The chemical problem at this site was to cover exposed hydrophobic side chains while accommodating the charged and polar groups beside them, which are costly to bury without partners. The target was a Fervidolysin-like N-terminal prodomain domain-containing protein from Haladaptatus, possibly just one domain of it, and the binder was a 117-residue nanobody.

Target sequence: MANHGKGDSGRDTVEVNVGYDGTDGKNAAMDAAVEVVREFESLDVVTIRISREDWAELDDHPEIRYVEENGKTGA

Starting nanobody: QLQLVESGGGLVQAGGSLRLSCTASGSYWVIGWFRQGPGKEREFVASILAATGKTYYVDSVKGRFTISRDNAKNTLYLQMNSLKSEDTAVYYCAALSYIGGSLYEHWGKGTRVTVSS

Predicted starting complex, target first:
């Protein structure tokens, strides 16, 4: 329901850090990503850009341990 | 540089208990335990998010292992109860921490746990 302006509607993406379980979790994170920013494969973590709608769905996925906004502050 | 120092590994009989410790020299975003058994790939065991304190466990250890921390000592613990032979592994403390706005991975040297039957 966020119909605030044509030029910025639907661009509500955020950078998140995703902890995943196994290949299924990794694929779920990659499939949800608008952009893959960085992978920490040895720790089962990937940093992605994702829409806020897809964030909520990904966080509920059984093979996803956590989804947290990247630790930037201020901006 | 974040330093992670594990301790508490050893030889224990099946059904027994052991507590692992990991002392961190600085701040982290997420910290946890991974393990690598003989001839196996490294696998996730448990983690805790620094900001919220939320914990996560691999299914095979739920109900038997508890991750916790003492913030005054900057120390992470893994209490391992009802140990089984399949828990035999080198246990690694690992973390992600921010350096200049970027996440960087850090690993301890590992501590060996052997569960004998």
């Amino acid at each position: 329901m966020a119909n605030h302006g044509k030029g910025d509607s639907g661009r509500d993406t955020v950078e998140v850090n995703v902890g995943y379980d196994g290949t299924d979790g990794k694929n779920a994170a990659m499939d949800a990503a608008v952009e893959v920013v960085r992978e920490f494969e040895s720790l089962d973590v990937v940093t992605i850009r994702i829409s806020r709608e897809d964030w909520a769905e990904l966080d509920d996925h059984p093979e996803i341990r956590y989804v947290e906004e990247n630790g930037k502050t201020g901006a | 540089q974040l330093q992670l120092v594990e301790s508490g590994g050893g030889l224990v009989q099946a059904g027994g208990s052991l507590r692992l410790s990991c002392t961190a020299s600085g701040s982290y975003w997420v910290i946890g335990w991974f393990r690598q058994g003989p001839g196996k790939e490294r696998e996730f065991v448990a983690s805790i998010l620094a900001a919220t304190g939320k914990t996560y466990y691999v299914d095979s250890v739920k109900g038997r292992f508890t991750i916790s921390r003492d913030n005054a000592k900057n120390t992470l613990y893994l209490q391992m109860n009802s140990l089984k032979s399949e828990d035999t592994a080198v246990y690694y403390c690992a973390a992600l921490s921010y350096i200049g706005g970027s996440l960087y991975e850090h690993w301890g040297k590992g501590t060996r746990v052997t569960v004998s039957s």

Every structure and outcome here reflects a computational prediction, not a laboratory measurement. Numbering is sequential along each chain, with no antibody scheme.

The target's strands presented Phe40, Val45 and Tyr66 among the polar Asn17, Arg38, Arg65 and Glu68. A helix supplied Ser42 and Leu43, and a loop Asn70 and Gly71. Each round mutated the best nanobody so far, the incumbent, and compared the variant with it.

## Round 1: Y56L

Y56L on the target: probable impairment. Binder Tyr56 had rested against target Arg65 and Tyr66 and hydrogen-bonded to the Arg65 backbone. The leucine variant could not be placed reliably, suggesting that this surface favored a flat ring.

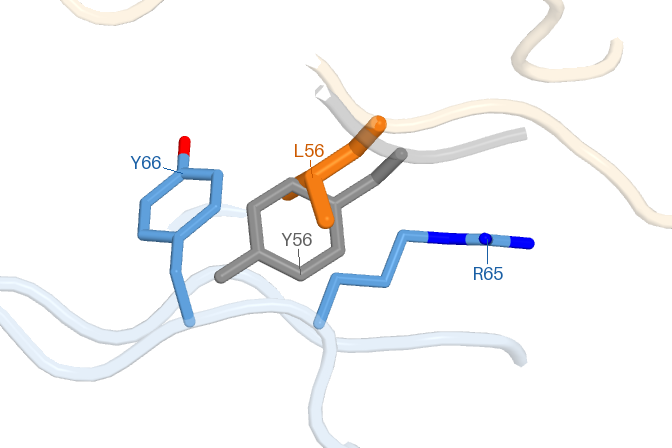
Y56L near target Arg65 and Tyr66, with the old side chain gray, the new one orange and target residues blue. The close-ups each come from a single predicted structure, whose polar contacts are dashed; the text goes by what most predictions agree on, which may be fewer bonds.

## Round 2: W29Y/Y104E

The predicted outcome of W29Y/Y104E was a more stable complex, and this variant became the incumbent. Binder Trp29 had lain against target Asn17, Tyr66 and Glu68, hydrogen-bonding to the last, whereas Tyr29 packed and hydrogen-bonded with Asn17. Binder Glu104 grazed target Arg38, where tyrosine had made no lasting contact, and binder Tyr56 lost its bond to the target backbone. This round alone could not apportion the credit.

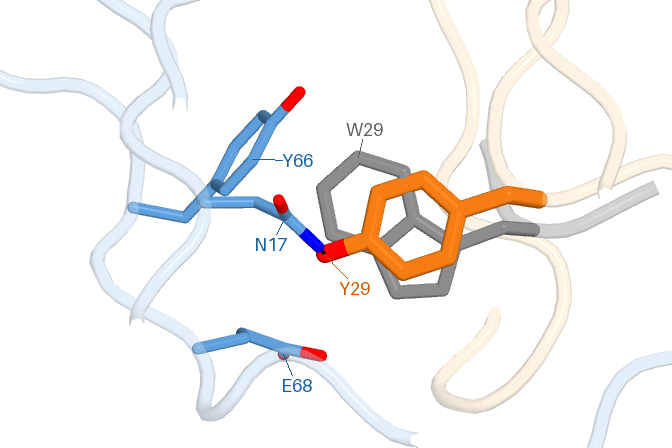
W29Y beside target Asn17, Tyr66 and Glu68.

## Round 3: V30T/E104S

Think of V30T/E104S as neutral for predicted binding, so the incumbent stayed. Binder Thr30, like valine, only brushed target Tyr66. Binder Ser104 gave up the faint contact with target Arg38, while binder Tyr29 gained packing against target Tyr66.

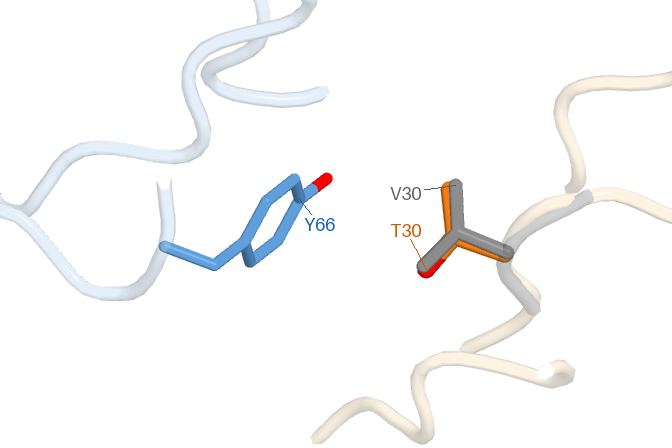
V30T beside target Tyr66.

## Round 4: V30F/E104Y

V30F/E104Y was a probable impairment on this target. Despite its size, binder Phe30 only skimmed target Leu43 and Tyr66, and binder Tyr104 lost touch with target Arg38. Either the added bulk or the loss of negative charge near that arginine could have been responsible.

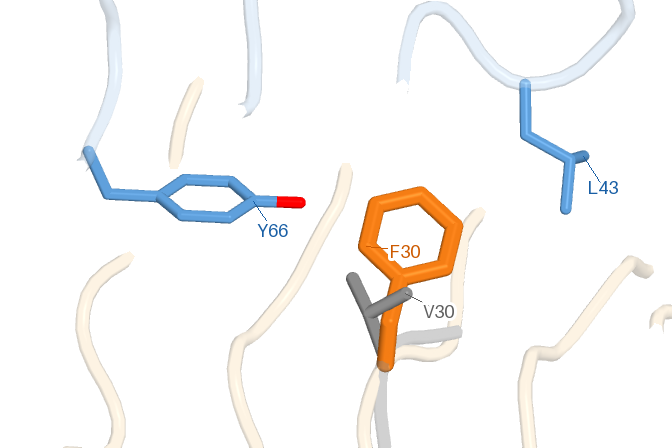
V30F with target Leu43 and Tyr66.

## Round 5: I99V

I99V left the complex's modelled stability about unchanged and was not kept. Neither side chain engaged the target consistently, which may explain the tolerance, although binder Tyr98 lost its hydrogen bond to target Asn17.

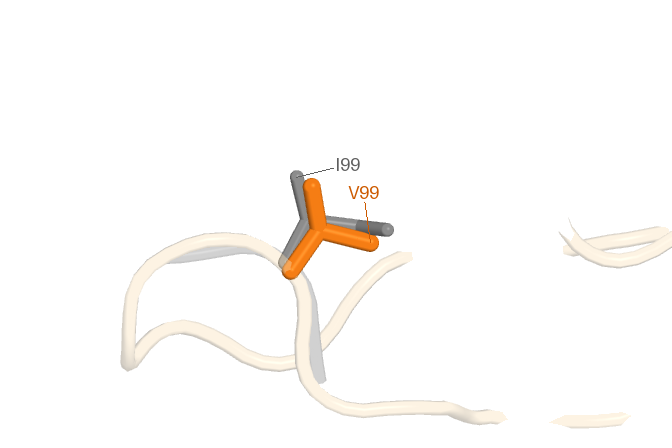
I99V, with no target residue near enough to draw.

## Round 6: Y29W/L103I

Think of Y29W/L103I as a large downgrade to expected binding. In the incumbent, Tyr29 engaged target Asn17, while binder Leu103 leaned on target Phe40 and hydrogen-bonded through its own backbone to target Arg38. The variant had no dependable binding geometry, so neither mutation could be singled out.

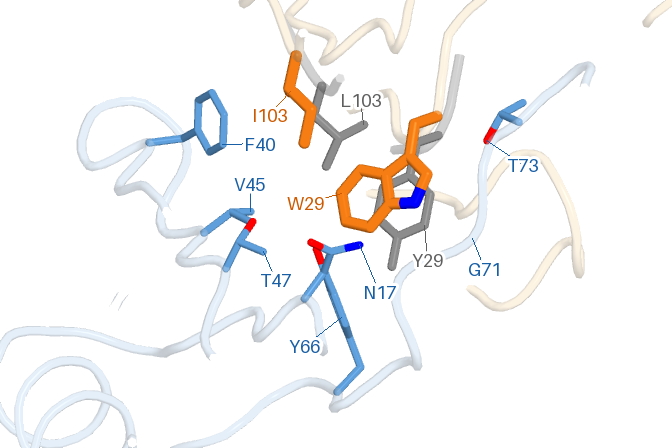
Y29W/L103I amid target Asn17, Phe40, Val45, Thr47 and Tyr66.

## Round 7: L49W

L49W on the target: probable severe impairment. Binder Leu49 had fitted against target Tyr66 and Glu68, but with tryptophan the nanobody's placement became uncertain. The much larger indole may not have fitted that space.

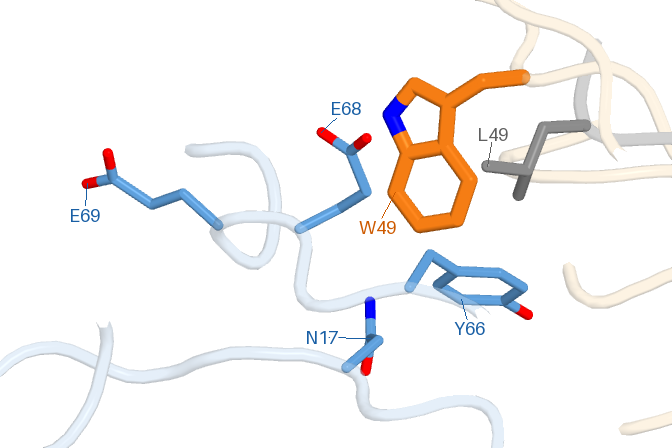
L49W near target Asn17, Tyr66, Glu68 and Glu69.

## Round 8: T52S

T52S was predicted to stabilize the complex and joined the incumbent. Binder Thr52 had grazed target Glu68, whereas serine, a methyl group smaller, had no persistent target contact. Binder Tyr29 also lost its hydrogen bond to target Asn17. These contacts did not explain the gain.

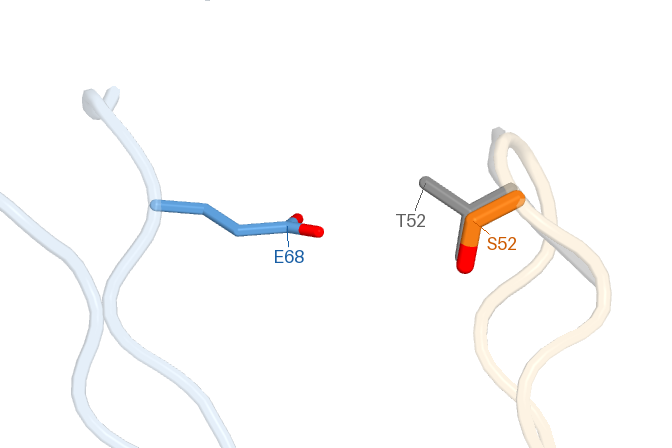
T52S near target Glu68.

## Round 9: Y29W

Think of Y29W alone as a downgrade to predicted binding. Both rings met target Asn17 and hydrogen-bonded to Glu68. Tryptophan also reached target Val45, Tyr66 and Thr73, and binder Tyr56 regained its bond to the backbone of target Arg65. Broader contact thus did not mean a better design, perhaps because the smaller phenol sat more comfortably among polar neighbors.

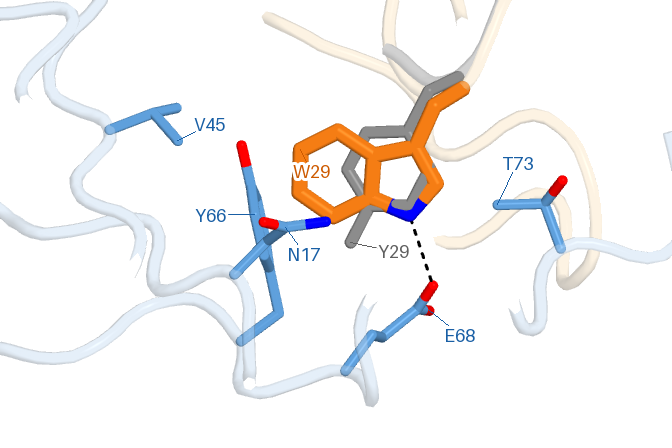
Y29W among target Asn17, Val45, Tyr66, Glu68 and Thr73.

## Round 10: S102Y/L103E

S102Y/L103E on the target: a probable wash, not carried forward. Binder Glu103 still lay against target Phe40, added packing with Thr47, and hydrogen-bonded to Asn17, Thr47 and Asn70. However, it lost the backbone bond to target Arg38 and brought its negative charge near target Glu15. Binder Tyr102 lacked serine's light touch on that arginine.

Elsewhere, binder Tyr29 traded target Asn17 and Glu68 for Asn70, binder Val30 settled against target Tyr66, and binder Leu96 left target Val45. Gains and losses plausibly cancelled.

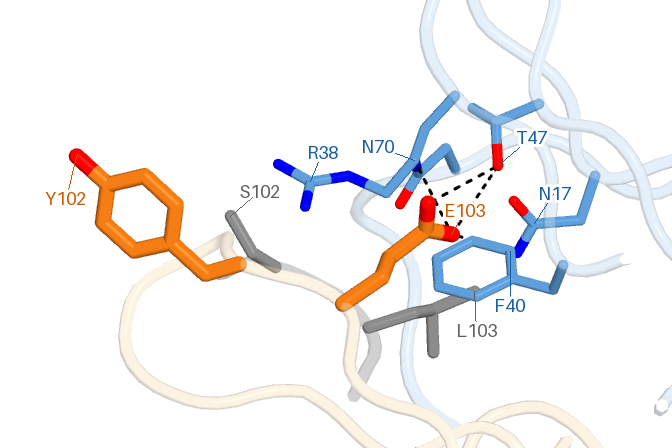
S102Y/L103E with target Asn17, Arg38, Phe40, Thr47 and Asn70.

## Round 11: Y29W/E104S

The computed outcome of Y29W/E104S was a less stable complex. Binder Trp29 spread over target Asn17, Val45, Tyr66 and Glu68, keeping the Glu68 hydrogen bond, while binder Ser104 no longer reached target Arg38. Binder Tyr56 recovered its bond to the target backbone, and binder Leu103 met target Asn17. Given round 9, tryptophan alone could have accounted for the decline.

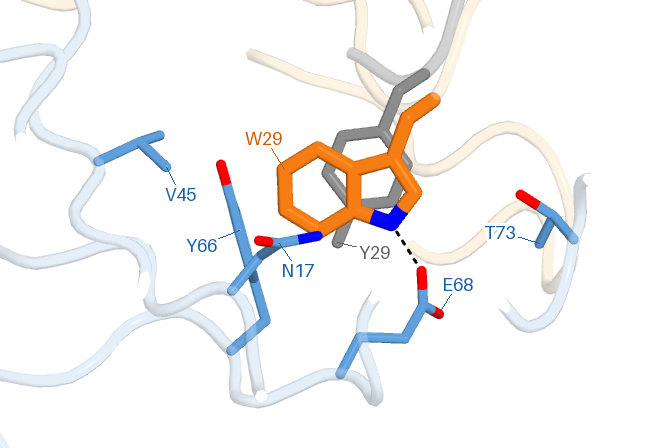
Y29W with target Asn17, Val45, Tyr66, Glu68 and Thr73.

## Round 12: Y98F

Think of Y98F as a downgrade to modelled binding. Binder Tyr98 had hydrogen-bonded to target Asn17, Asn70 and the Gly71 backbone. Phenylalanine held no consistent contact, suggesting that the hydroxyl had anchored the ring to this polar patch. Binder Tyr29 also shifted from target Asn17 and Glu68 to Gly71, and binder Leu96 from target Val45 to Asn17.

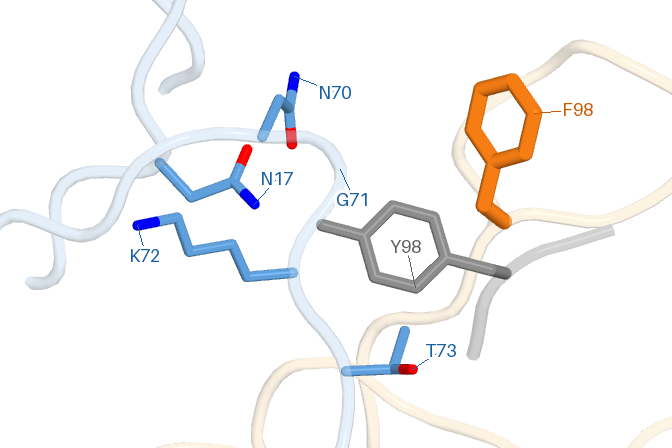
Y98F near target Asn17, Asn70, Gly71, Lys72 and Thr73.

## Round 13: E105D

E105D was a probable severe impairment on this target. Binder Asp105 kept glutamate's packing against target Phe40 and Leu43 and even added a hydrogen bond to Ser42. Yet binder Tyr29 abandoned target Asn17 and Glu68 for Asn70, binder Leu96 moved from target Val45 to Asn17, and binder Leu103 picked up target Thr47. Shortening the side chain by one methylene may have pulled the wider interface out of alignment.

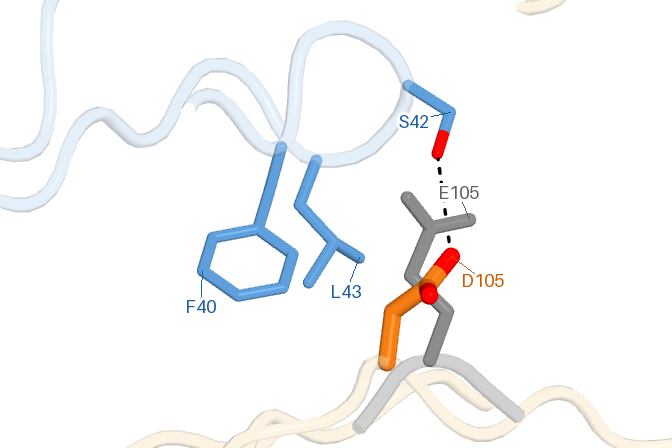
E105D beside target Phe40, Ser42 and Leu43.

## Round 14: A95G

A95G was predicted to destabilize the complex. Alanine and glycine each made only glancing contact with target Leu43, so the interface offered no explanation. Glycine's flexibility may have loosened the base of the binder loop carrying Leu96 and Tyr98.

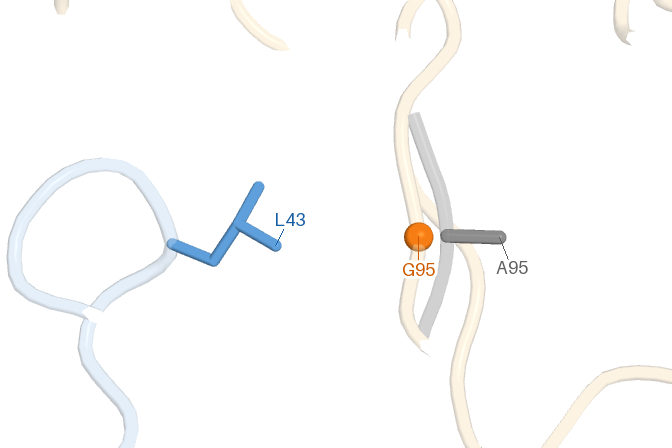
A95G near target Leu43.

## Round 15: L49Y/Y56V

Think of L49Y/Y56V as a steep downgrade to predicted binding. Binder Leu49 and Tyr56 had both pressed against target Tyr66, the tyrosine also covering target Arg65. No trustworthy arrangement emerged for the variant. Enlarging position 49 and removing the ring at 56 had each fared poorly before, so either could have contributed.

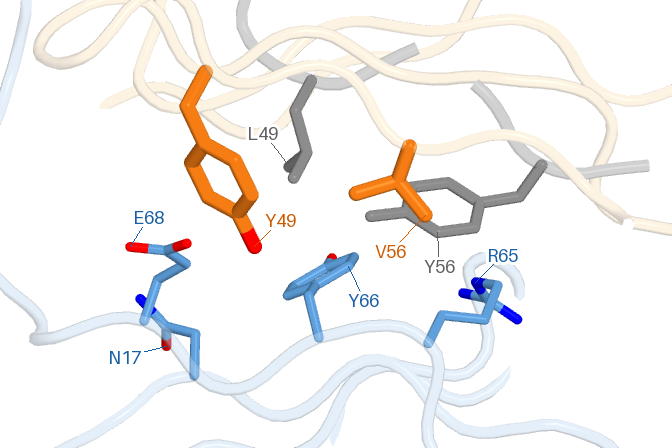
L49Y/Y56V with target Asn17, Arg65, Tyr66 and Glu68.

## Round 16: Y56F

Y56F on the target: a probable improvement, adopted into the incumbent. Binder Phe56 preserved the packing against target Arg65 and Tyr66. Tyr56 had made no hydrogen bond to the target in the previous incumbent, so removing its hydroxyl may have lowered the cost of shedding water while retaining the ring that leucine and valine lacked.

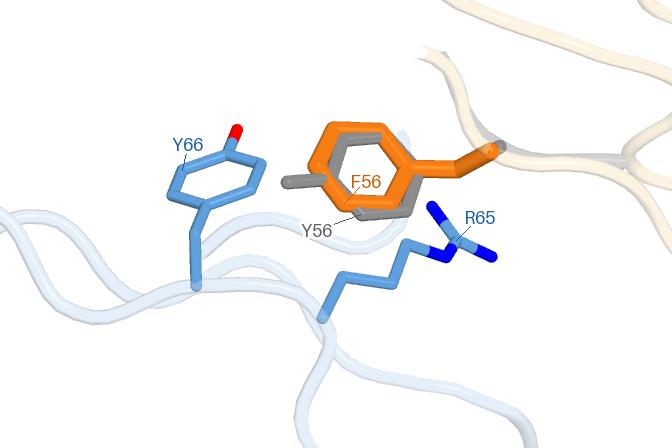
Y56F beside target Arg65 and Tyr66.

## Round 17: Y29G

The predicted outcome of Y29G was a far less stable complex. Binder Tyr29 had covered target Asn17 and Tyr66 and hydrogen-bonded to Glu68, which glycine scarcely reached. Binder Leu96 also lost target Val45, and binder Tyr98 lost its bonds to target Asn17 and Asn70. The ring apparently supported its neighbors' contacts as well as its own.

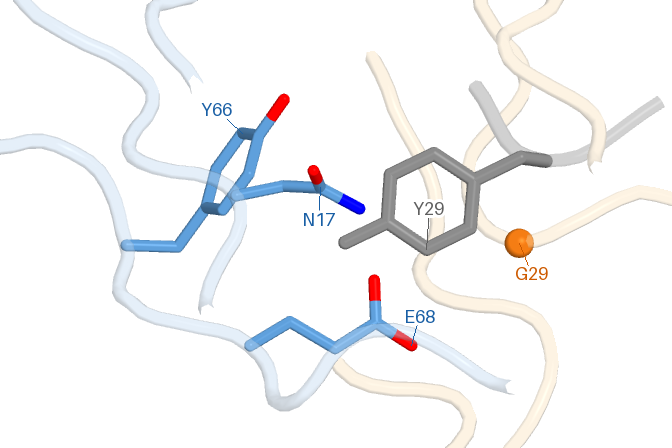
Y29G near target Asn17, Tyr66 and Glu68.

## The resulting design and its lessons

The best design overall came from round 16 and carried W29Y/T52S/Y56F/Y104E. Its interface was confidently modelled, and its predicted binding was far better than the starting nanobody's.

Final nanobody: QLQLVESGGGLVQAGGSLRLSCTASGSYYVIGWFRQGPGKEREFVASILAASGKTFYVDSVKGRFTISRDNAKNTLYLQMNSLKSEDTAVYYCAALSYIGGSLEEHWGKGTRVTVSS

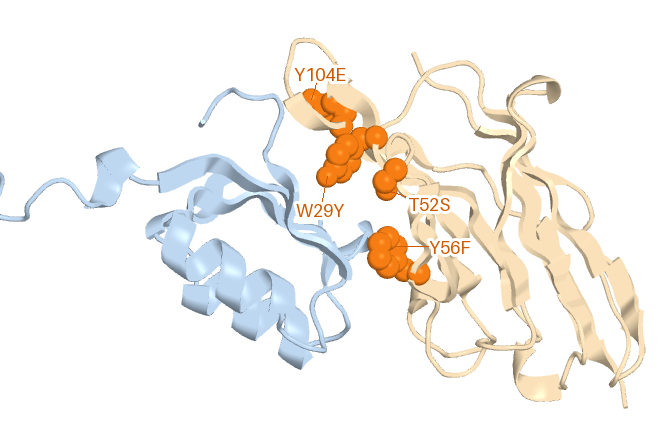
The final complex, with the target pale blue, the binder pale orange and side chains that differ from the start as orange spheres.

On the target's polar patch, the predictions favored binder rings bearing hydroxyls: Tyr29 to hydrogen-bond with target Glu68, and Tyr98 with target Asn17 and Asn70. Around target Arg65 and Tyr66, they favored a plain aromatic ring at binder position 56 and a modest aliphatic, leucine, at 49, with the unvaried Phe44 alongside.

The target's hydrophobic Phe40, Leu43 and Val45 were covered by binder Phe34, Leu96 and Trp107, also unvaried, together with Leu103 and Glu105. The predictions preferred the longer acid at binder position 105, serine at 52 and alanine at 95. Binder Glu104 was retained but never tested alone.

The binder changes they argued against were tryptophan or glycine at 29, a bulky aromatic at 49, an aliphatic at 56, glycine at 95, loss of the hydroxyl at 98 and aspartate at 105.